Side-chain changes in a nanobody against a chagasin-domain protein

The surface covered by this nanobody was a stretch of beta strands rich in aromatic residues, bordered by a short helix and several loops. It belonged to a proteinase inhibitor I42 chagasin domain-containing protein from the PVC group of bacteria. All structures and effects on binding described here were computed by a model, and none was measured.

Target sequence: MTLVAALAAFFSACSTAGGKSGGSFTEADSGKTFETSPGAAFDIHLKGNYTTGYSWNIASCDKNIIQPAGSKYTPSQPQRVGSGGIHHYTFNIVGKGQTTLKITYHRVWEKDVTPAQTFTLQIISK

Starting nanobody: EVQLVESGGGLVQAGGSLRLSCVASGIDISDNHLAWYRQPPGNERDWVATIFPGYTKYADSVKGRFTVSRDNAKNTLYLQMNSLEPEDTATYYCWDPWINIWGQGTLVTVSS

Predicted structure:
Amino acid sequence: MTLVAALAAFFSACSTAGGKSGGSFTEADSGKTFETSPGAAFDIHLKGNYTTGYSWNIASCDKNIIQPAGSKYTPSQPQRVGSGGIHHYTFNIVGKGQTTLKITYHRVWEKDVTPAQTFTLQIISK
Amino acid sequence: EVQLVESGGGLVQAGGSLRLSCVASGIDISDNHLAWYRQPPGNERDWVATIFPGYTKYADSVKGRFTVSRDNAKNTLYLQMNSLEPEDTATYYCWDPWINIWGQGTLVTVSS
């Protein structure tokens, strides 16, 4: 009496984003998890239009894990007022742990207004 | 360490002028939007002005009297305050809302 055990080998691609240098993220990446390690850097590219008074503002993060390193703004089109552009934000990974980076798009002088947009990134630094 | 340090406050008579400075260290503020706020004695902080690259916005109470500017070579934000009124008496703060950092403030007192 021969028992044939069919072993279904599920090859789950164990894809881990290694704790390596850099990542580059946009609005489409909001809500994702970024696995990394201290010494790495990453950047976030977010659409915005500062002539409307709106800006991206860090709402929360653990500064023992990530720290902002720089920002730049590139207008999408030339010299047209109100054309918008891309905010380029750079961050450094400075410690181990887990945090959620939350960035909100709002006018800083408007009180009690729901942000027009929210970007989040879950950071796992090992 | 990222810091914003305000200076230039003092005692001035009504109708006078002051220029406040906010010097940033540990971060380049050239492309940042930056704001001035003020806190009158016994009240909450009120927005005064915001500077963006190539654009400025002012609270109605200070339009035509206050001018915000920046000197990127000195990593410094300025607030030129003219035609000061006693109601302008407050501690003035600069703020970088992108990184959510406040300065320590500089006191302006306008006497009648």

Residues are numbered sequentially along each chain, without an antibody numbering scheme. At the start, the binder's CDR1 met the target's strands at Ser55, Asn57, Ser71 and Lys72. CDR2 lay against Tyr50 in the target's helix and reached its loop residues Gly53 and Trp109. CDR3 touched the target's Ile58, Lys63, Pro68, Tyr89 and Val108, while framework residues Tyr37 and Trp47 met the target's Val108 and Trp109. Each mutant was built on the best design so far and compared with it.

1. F52T changed the binder's Phe52 in CDR2, which rested against the target's Tyr50, Gly53 and Trp109. Following F52T, the binder was predicted to bind about as strongly as before, and the change was not kept. Threonine held only the Tyr50 contact, but CDR3 gained hydrogen bonds to the target's Ile58 and Lys63. These may have offset the loss of the ring.

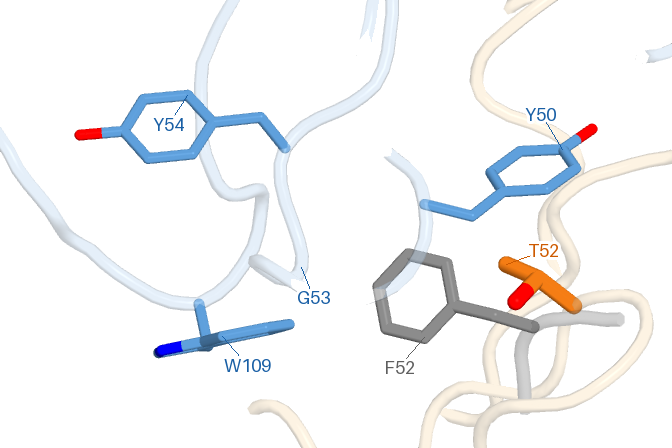
F52T is shown with the old side chain in gray, the new one in orange, and the target's Tyr50, Gly53, Tyr54 and Trp109 in blue. Here and below, any dashes link polar atoms that lie close in one sampled model; some don't hold up in repeat predictions, and the text doesn't count them.

2. F52Y and Y55L were made together in CDR2, where Phe52 touched the target's Tyr50, Gly53 and Trp109, and Tyr55 only grazed its Tyr50 and Thr51. The pair was predicted to be roughly neutral and was dropped. The binder's Tyr52 lay against the target's Tyr50 and hydrogen-bonded to its backbone, while Leu55 settled on the target's Thr51. The separate effects of the two changes could not be told apart.

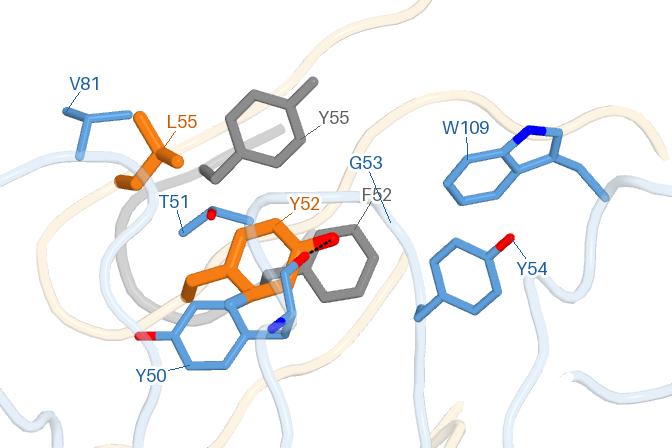
F52Y and Y55L are shown near the target's Tyr50, Thr51, Gly53 and Trp109.

3. P53Q replaced a CDR2 proline that lay against the target's Tyr50 and hydrogen-bonded to it through the backbone. The mutant was predicted to associate more readily than the best design so far, and took its place. Gln53 kept the packing without that bond, and its neighbours shifted. The binder's Phe52 traded the target's Gly53 and Trp109 for Tyr73, while the binder's Tyr55 came to rest on Tyr50 and Trp109. Removing the rigid proline probably let the loop seat both rings better.

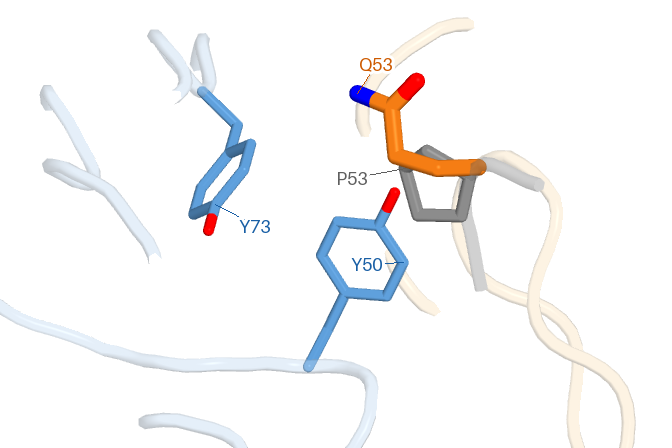
P53Q is shown beside the target's Tyr50 and Tyr73.

4. I27L altered a CDR1 isoleucine that just brushed the target's Ala69. The mutant showed essentially unchanged predicted binding and was set aside. Leucine made no lasting contact, which suggested that so peripheral a residue had little to lose.

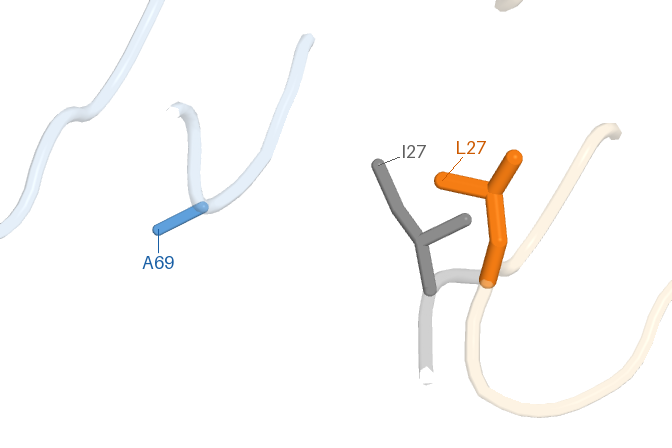
I27L is shown beside the target's Ala69.

5. Y55L was made alone, with the binder's Tyr55 now lying against the target's Tyr50, Thr51, Gly53 and Trp109. The change worsened predicted binding and was not kept. Leucine still touched Tyr50 and Thr51 but missed Gly53 and Trp109, probably because it lacked the reach and flat face of a ring. In mutant 2, which also carried F52Y, the tyrosine being replaced had hardly been engaged.

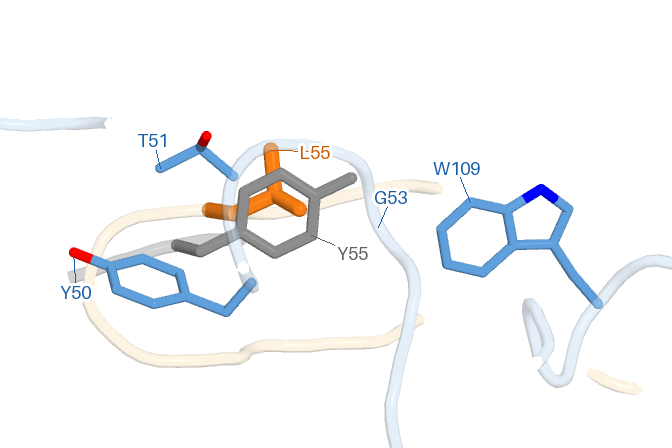
Y55L is shown with the target's Tyr50, Thr51, Gly53 and Trp109.

6. I99V shortened a CDR3 residue that touched the target's Pro68 and bonded through its backbone to the target's Lys63. The predicted verdict was no real change, so isoleucine stayed. Valine lost the bond but still met Pro68, for which a smaller hydrophobic group appeared sufficient.

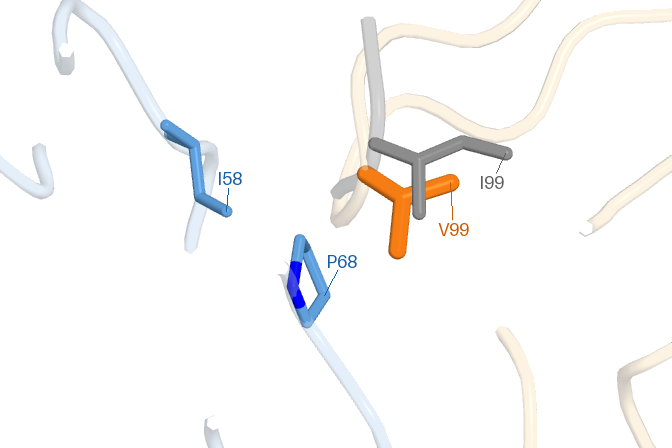
I99V is shown near the target's Ile58 and Pro68.

7. F52S removed the binder's Phe52 ring, by now set among the target's Tyr50, Tyr73 and His87. Following F52S, the binder was predicted to bind far more weakly, and the change was discarded. The model could not place this mutant on the target with confidence. Since threonine had been tolerated before P53Q, the ring had probably become important on moving into this aromatic cluster.

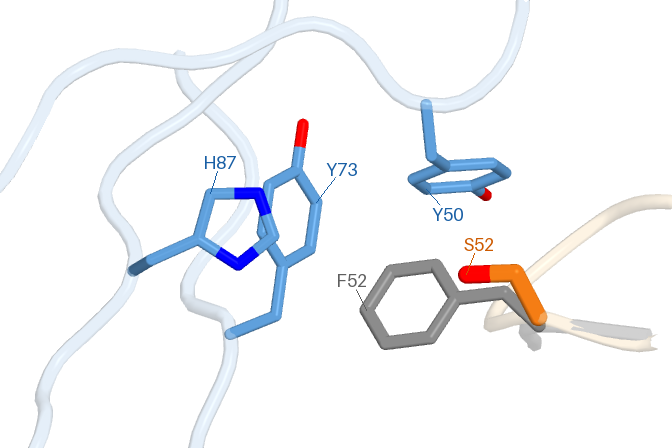
The F52S mutant is laid onto the earlier design's pose, beside the target's Tyr50, Tyr73 and His87.

8. W98F changed the CDR3 tryptophan that lay against the target's Trp56, Ile58, Pro68, Tyr89, Phe91 and Ile103. The prediction marked this mutant as a better binder, and it became the best design so far. Phe98 kept Pro68, Tyr89 and Phe91, but exchanged the others for the target's Gly70 and Ser71. The smaller ring may have fitted this largely hydrophobic site more comfortably, though the contacts alone did not explain the gain.

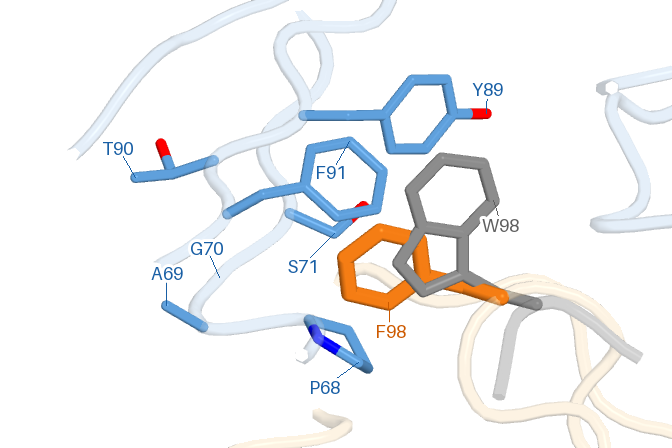
W98F is shown with the target's Pro68, Gly70, Ser71, Tyr89 and Phe91.

9. Y55L was made on the design carrying Phe98, where the binder's Tyr55 still covered the target's Tyr50, Thr51, Gly53 and Trp109. The mutant was predicted to associate far less readily than the best design so far and was dropped. Leucine again missed Gly53 and Trp109, and the binder's Ile27 and Asp31 also lost their hold on the target. The tyrosine may therefore have helped to position CDR1 as well.

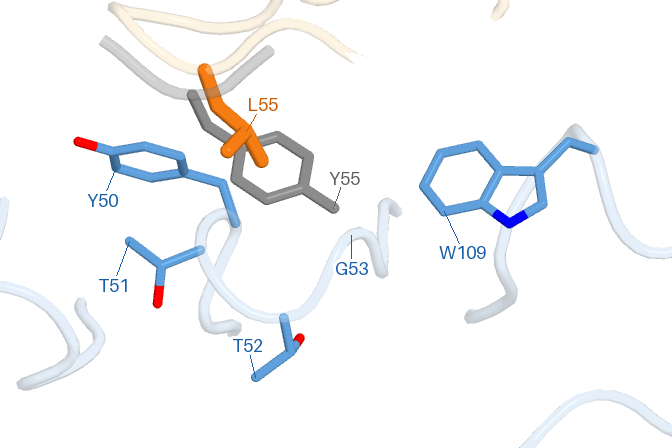
Y55L is shown near the target's Tyr50, Thr51, Thr52, Gly53 and Trp109.

10. F52K put lysine in place of the binder's Phe52, which touched the target's Tyr50, Tyr73 and His87. The mutant showed much poorer predicted binding and was not kept. No reliable bound arrangement emerged. Lysine can lie against aromatic rings, but here a flexible, charged chain was presumably a poor substitute for a flat, nonpolar one.

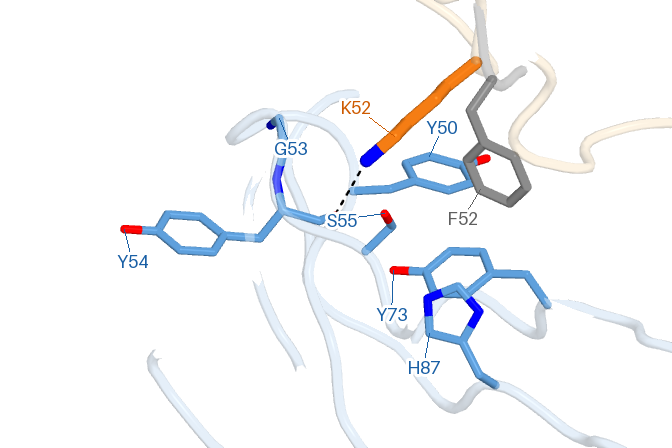
F52K is shown with target residues including Tyr50, Tyr73 and His87.

11. F52I placed a branched hydrophobic residue at the same binder position, between the target's Tyr50, Tyr73 and His87. The change weakened predicted binding, so phenylalanine stayed. Isoleucine touched Tyr50 and the target's Gly53 but neither Tyr73 nor His87, and the salt bridge from the binder's Asp46 to the target's Lys111 disappeared. Hydrophobicity alone seemed insufficient to span the cluster.

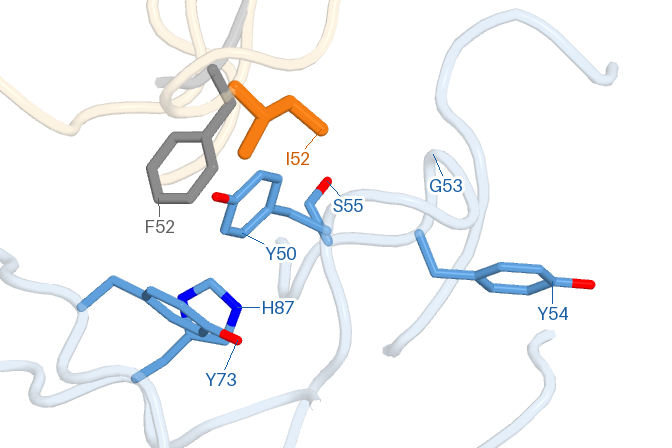
F52I is shown near the target's Tyr50, Gly53, Tyr73 and His87.

12. D31N removed the charge from the binder's Asp31 in CDR1, which lay against the target's Lys72 and hydrogen-bonded to the backbone of its Tyr73. The predicted verdict was a loss, and the change was dropped. Asparagine, although almost the same size, held no stable contact. The negative charge had probably helped by attracting the lysine and accepting the hydrogen bond more strongly.

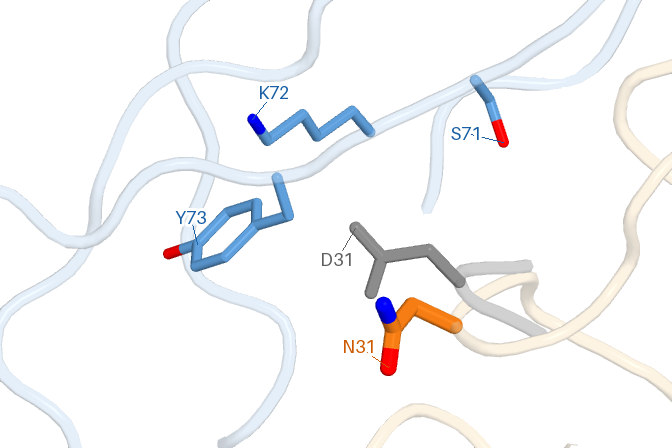
D31N is shown beside the target's Ser71, Lys72 and Tyr73.

13. I101P changed a CDR3 residue that only skimmed the target's Lys63. Following I101P, the binder was predicted to bind about as well as before, and the change was not adopted. Proline pressed against Lys63, and the binder's Phe98 reached the target's Trp56 and Ile103. However, the binder's Asn100 lost its bond to the backbone of the target's Ile58, so gains and losses may have cancelled.

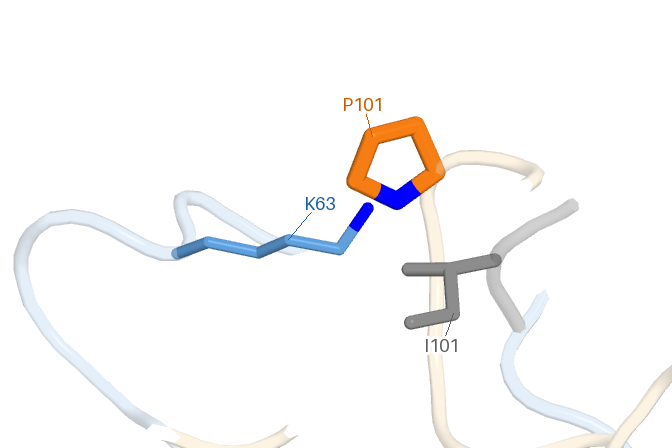
I101P is shown beside the target's Lys63.

14. Y55K exchanged the binder's Tyr55, lying on the target's Tyr50, Thr51, Gly53 and Trp109, for a positively charged residue. The prediction marked this mutant as a much worse binder, and it was discarded. Lysine hydrogen-bonded to the backbone of Thr51 but lost the packing, and the binder's Asp31 again came off the target. A polar contact apparently could not replace the ring's broad surface.

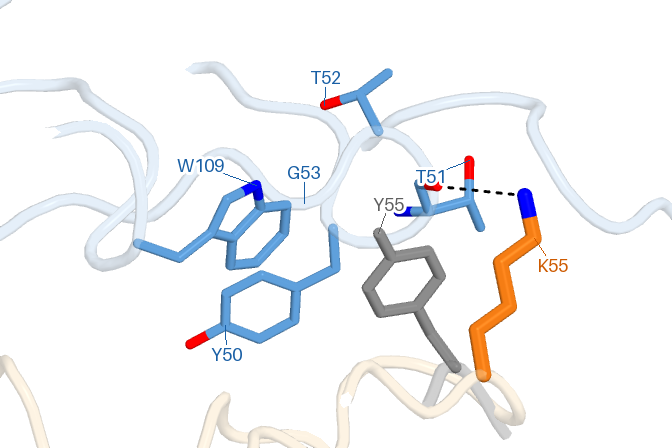
Y55K is shown with the target's Tyr50, Thr51, Gly53 and Trp109.

15. Y55Q put an uncharged polar residue in place of that tyrosine, against the same patch from the target's Tyr50 to its Trp109. The mutant was predicted to associate much less readily than the best design so far and was set aside. Glutamine hardly reached the target's Thr51, and the binder's Asp31 and Asp46 lost their partners. With leucine, lysine and glutamine all unfavorable in this setting, the missing ring was the likeliest common cause.

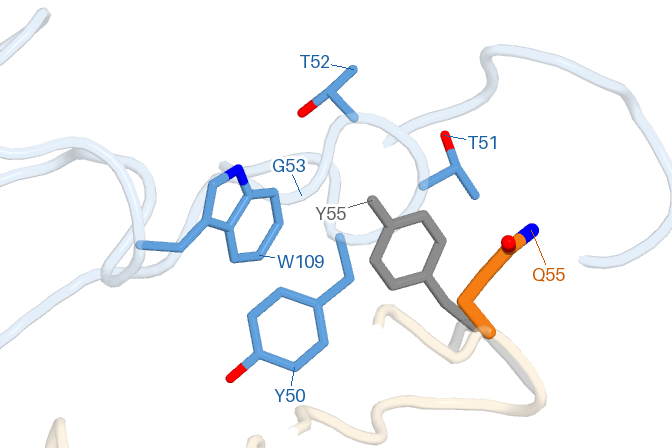
Y55Q is shown near the target's Tyr50, Thr51, Gly53 and Trp109.

16. P97V replaced a CDR3 proline that rested on the target's Asn57 and shared a backbone hydrogen bond with its Ile58. The mutant showed better predicted binding and became the best design so far. Val97 touched the target's Val108 and bonded through its backbone to Asn57. The binder's Phe98 took over the backbone pairing with Ile58 and left the target's Pro68 for Trp56 and Ile103. Valine suits extended backbones and, unlike proline, has a backbone NH, so it probably let CDR3 align better with the target's strand.

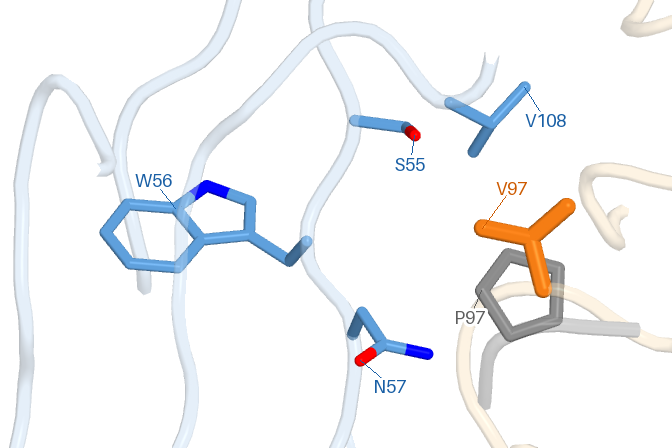
P97V is shown with the target's Ser55, Trp56, Asn57 and Val108.

17. N100F changed the CDR3 asparagine that hydrogen-bonded to the backbone of the target's Ile58. The change worsened predicted binding and was not kept. Phe100 spread over the target's Ile58 to Cys61 and Lys63, but the binder's Trp95 and Val97 left the target's Val108, and Val97 lost its bond to the target's Asn57. The bulky ring seemed to gain its contacts by displacing more useful ones.

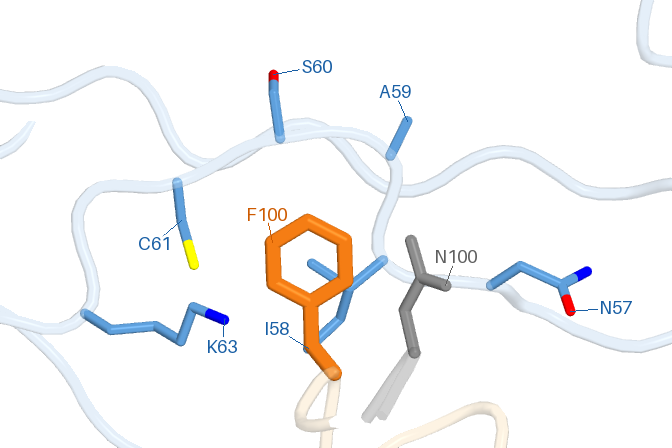
N100F is shown along the target's Asn57, Ile58, Ala59, Ser60, Cys61 and Lys63.

18. H33W and G54A were made together. His33 in CDR1 touched the target's Ser55, while Gly54 in CDR2 had no consistent contact. The predicted verdict was a gain, and both changes were carried forward. Trp33 extended across the target's Tyr50, Gly53, Tyr54 and Ser55, whereas Ala54 only brushed Tyr50. The binder's Asn32 also gained a hydrogen bond to the target's Ser71. Wider coverage by the large ring was a plausible reason, but neither change was tested alone, so the credit belonged to the pair.

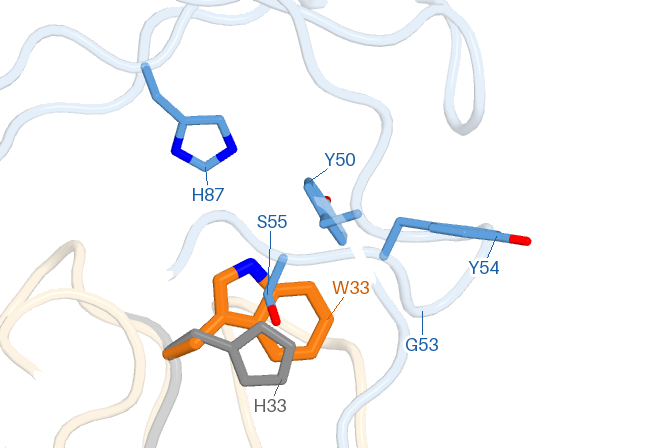
H33W is shown with the old binder laid onto the new pose, near the target's Tyr50, Gly53, Tyr54 and Ser55.

19. F52L put leucine in place of the binder's Phe52, still among the target's Tyr50, Tyr73 and His87. Following F52L, the binder was predicted to bind far more weakly, and the change was dropped. Leucine reached only Tyr50, and the binder's Asp31, Trp33 and Tyr55 lost contact with the target's Tyr73, Tyr54 and Trp109, respectively. The ring had probably supported its neighbours as well as bridging the cluster.

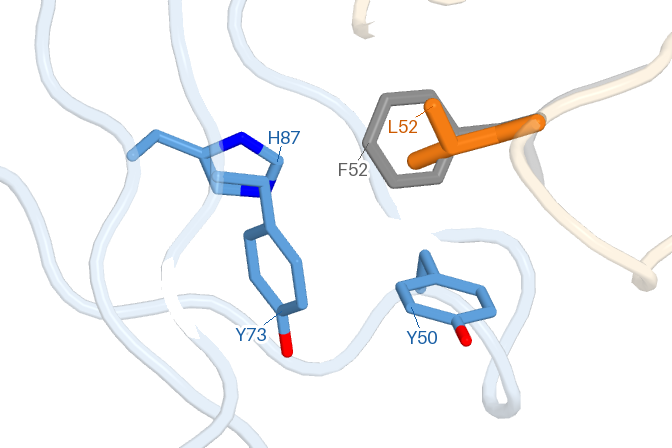
F52L is shown beside the target's Tyr50, Tyr73 and His87.

The best design overall was mutant 18, which carried H33W, P53Q, G54A, P97V and W98F. It was predicted to bind far better than the starting nanobody, with a confidently modelled interface.

Final nanobody: EVQLVESGGGLVQAGGSLRLSCVASGIDISDNWLAWYRQPPGNERDWVATIFQAYTKYADSVKGRFTVSRDNAKNTLYLQMNSLEPEDTATYYCWDVFINIWGQGTLVTVSS

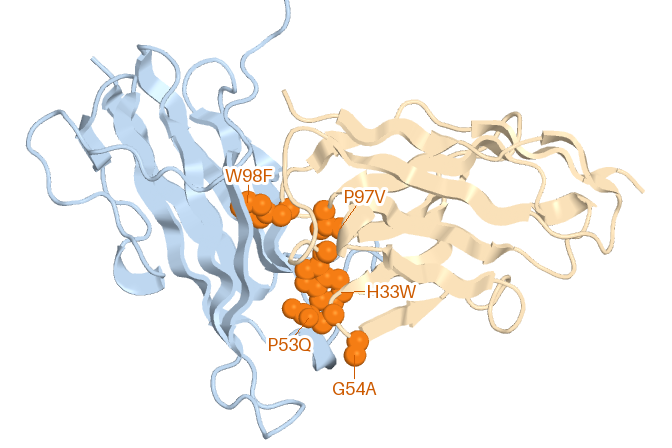
The whole final complex is shown with the target in pale blue, the binder in pale orange, and the side chains that differ from the start as orange spheres.

Taken together, the predictions favored aromatic rings around the target's Tyr50. The binder's Phe52 bridged it to the target's Tyr73 and His87, and the binder's Tyr55 linked it to Trp109. With glutamine in place of proline at binder position 53, every non-aromatic replacement tried at 52 or 55 lowered predicted binding. Trp33 covered the same region, though it was favored only in combination with Ala54.

In CDR3, the predictions favored valine over proline at 97, beside the target's Asn57 and Val108, and phenylalanine over tryptophan at 98, in the target's hydrophobic site around Tyr89 and Phe91. They preferred the small, polar Asn100 to a bulky ring, and in CDR1 the acidic Asp31 to its amide, next to the target's Lys72. Binder positions 27, 99 and 101 tolerated the changes tried, while the framework contacts with the target's Val108, Trp109 and Lys111 were never tested directly. The changes to avoid, by these predictions, were those that removed the CDR2 rings, neutralized Asp31, or added bulk that pushed CDR3 away from Val108.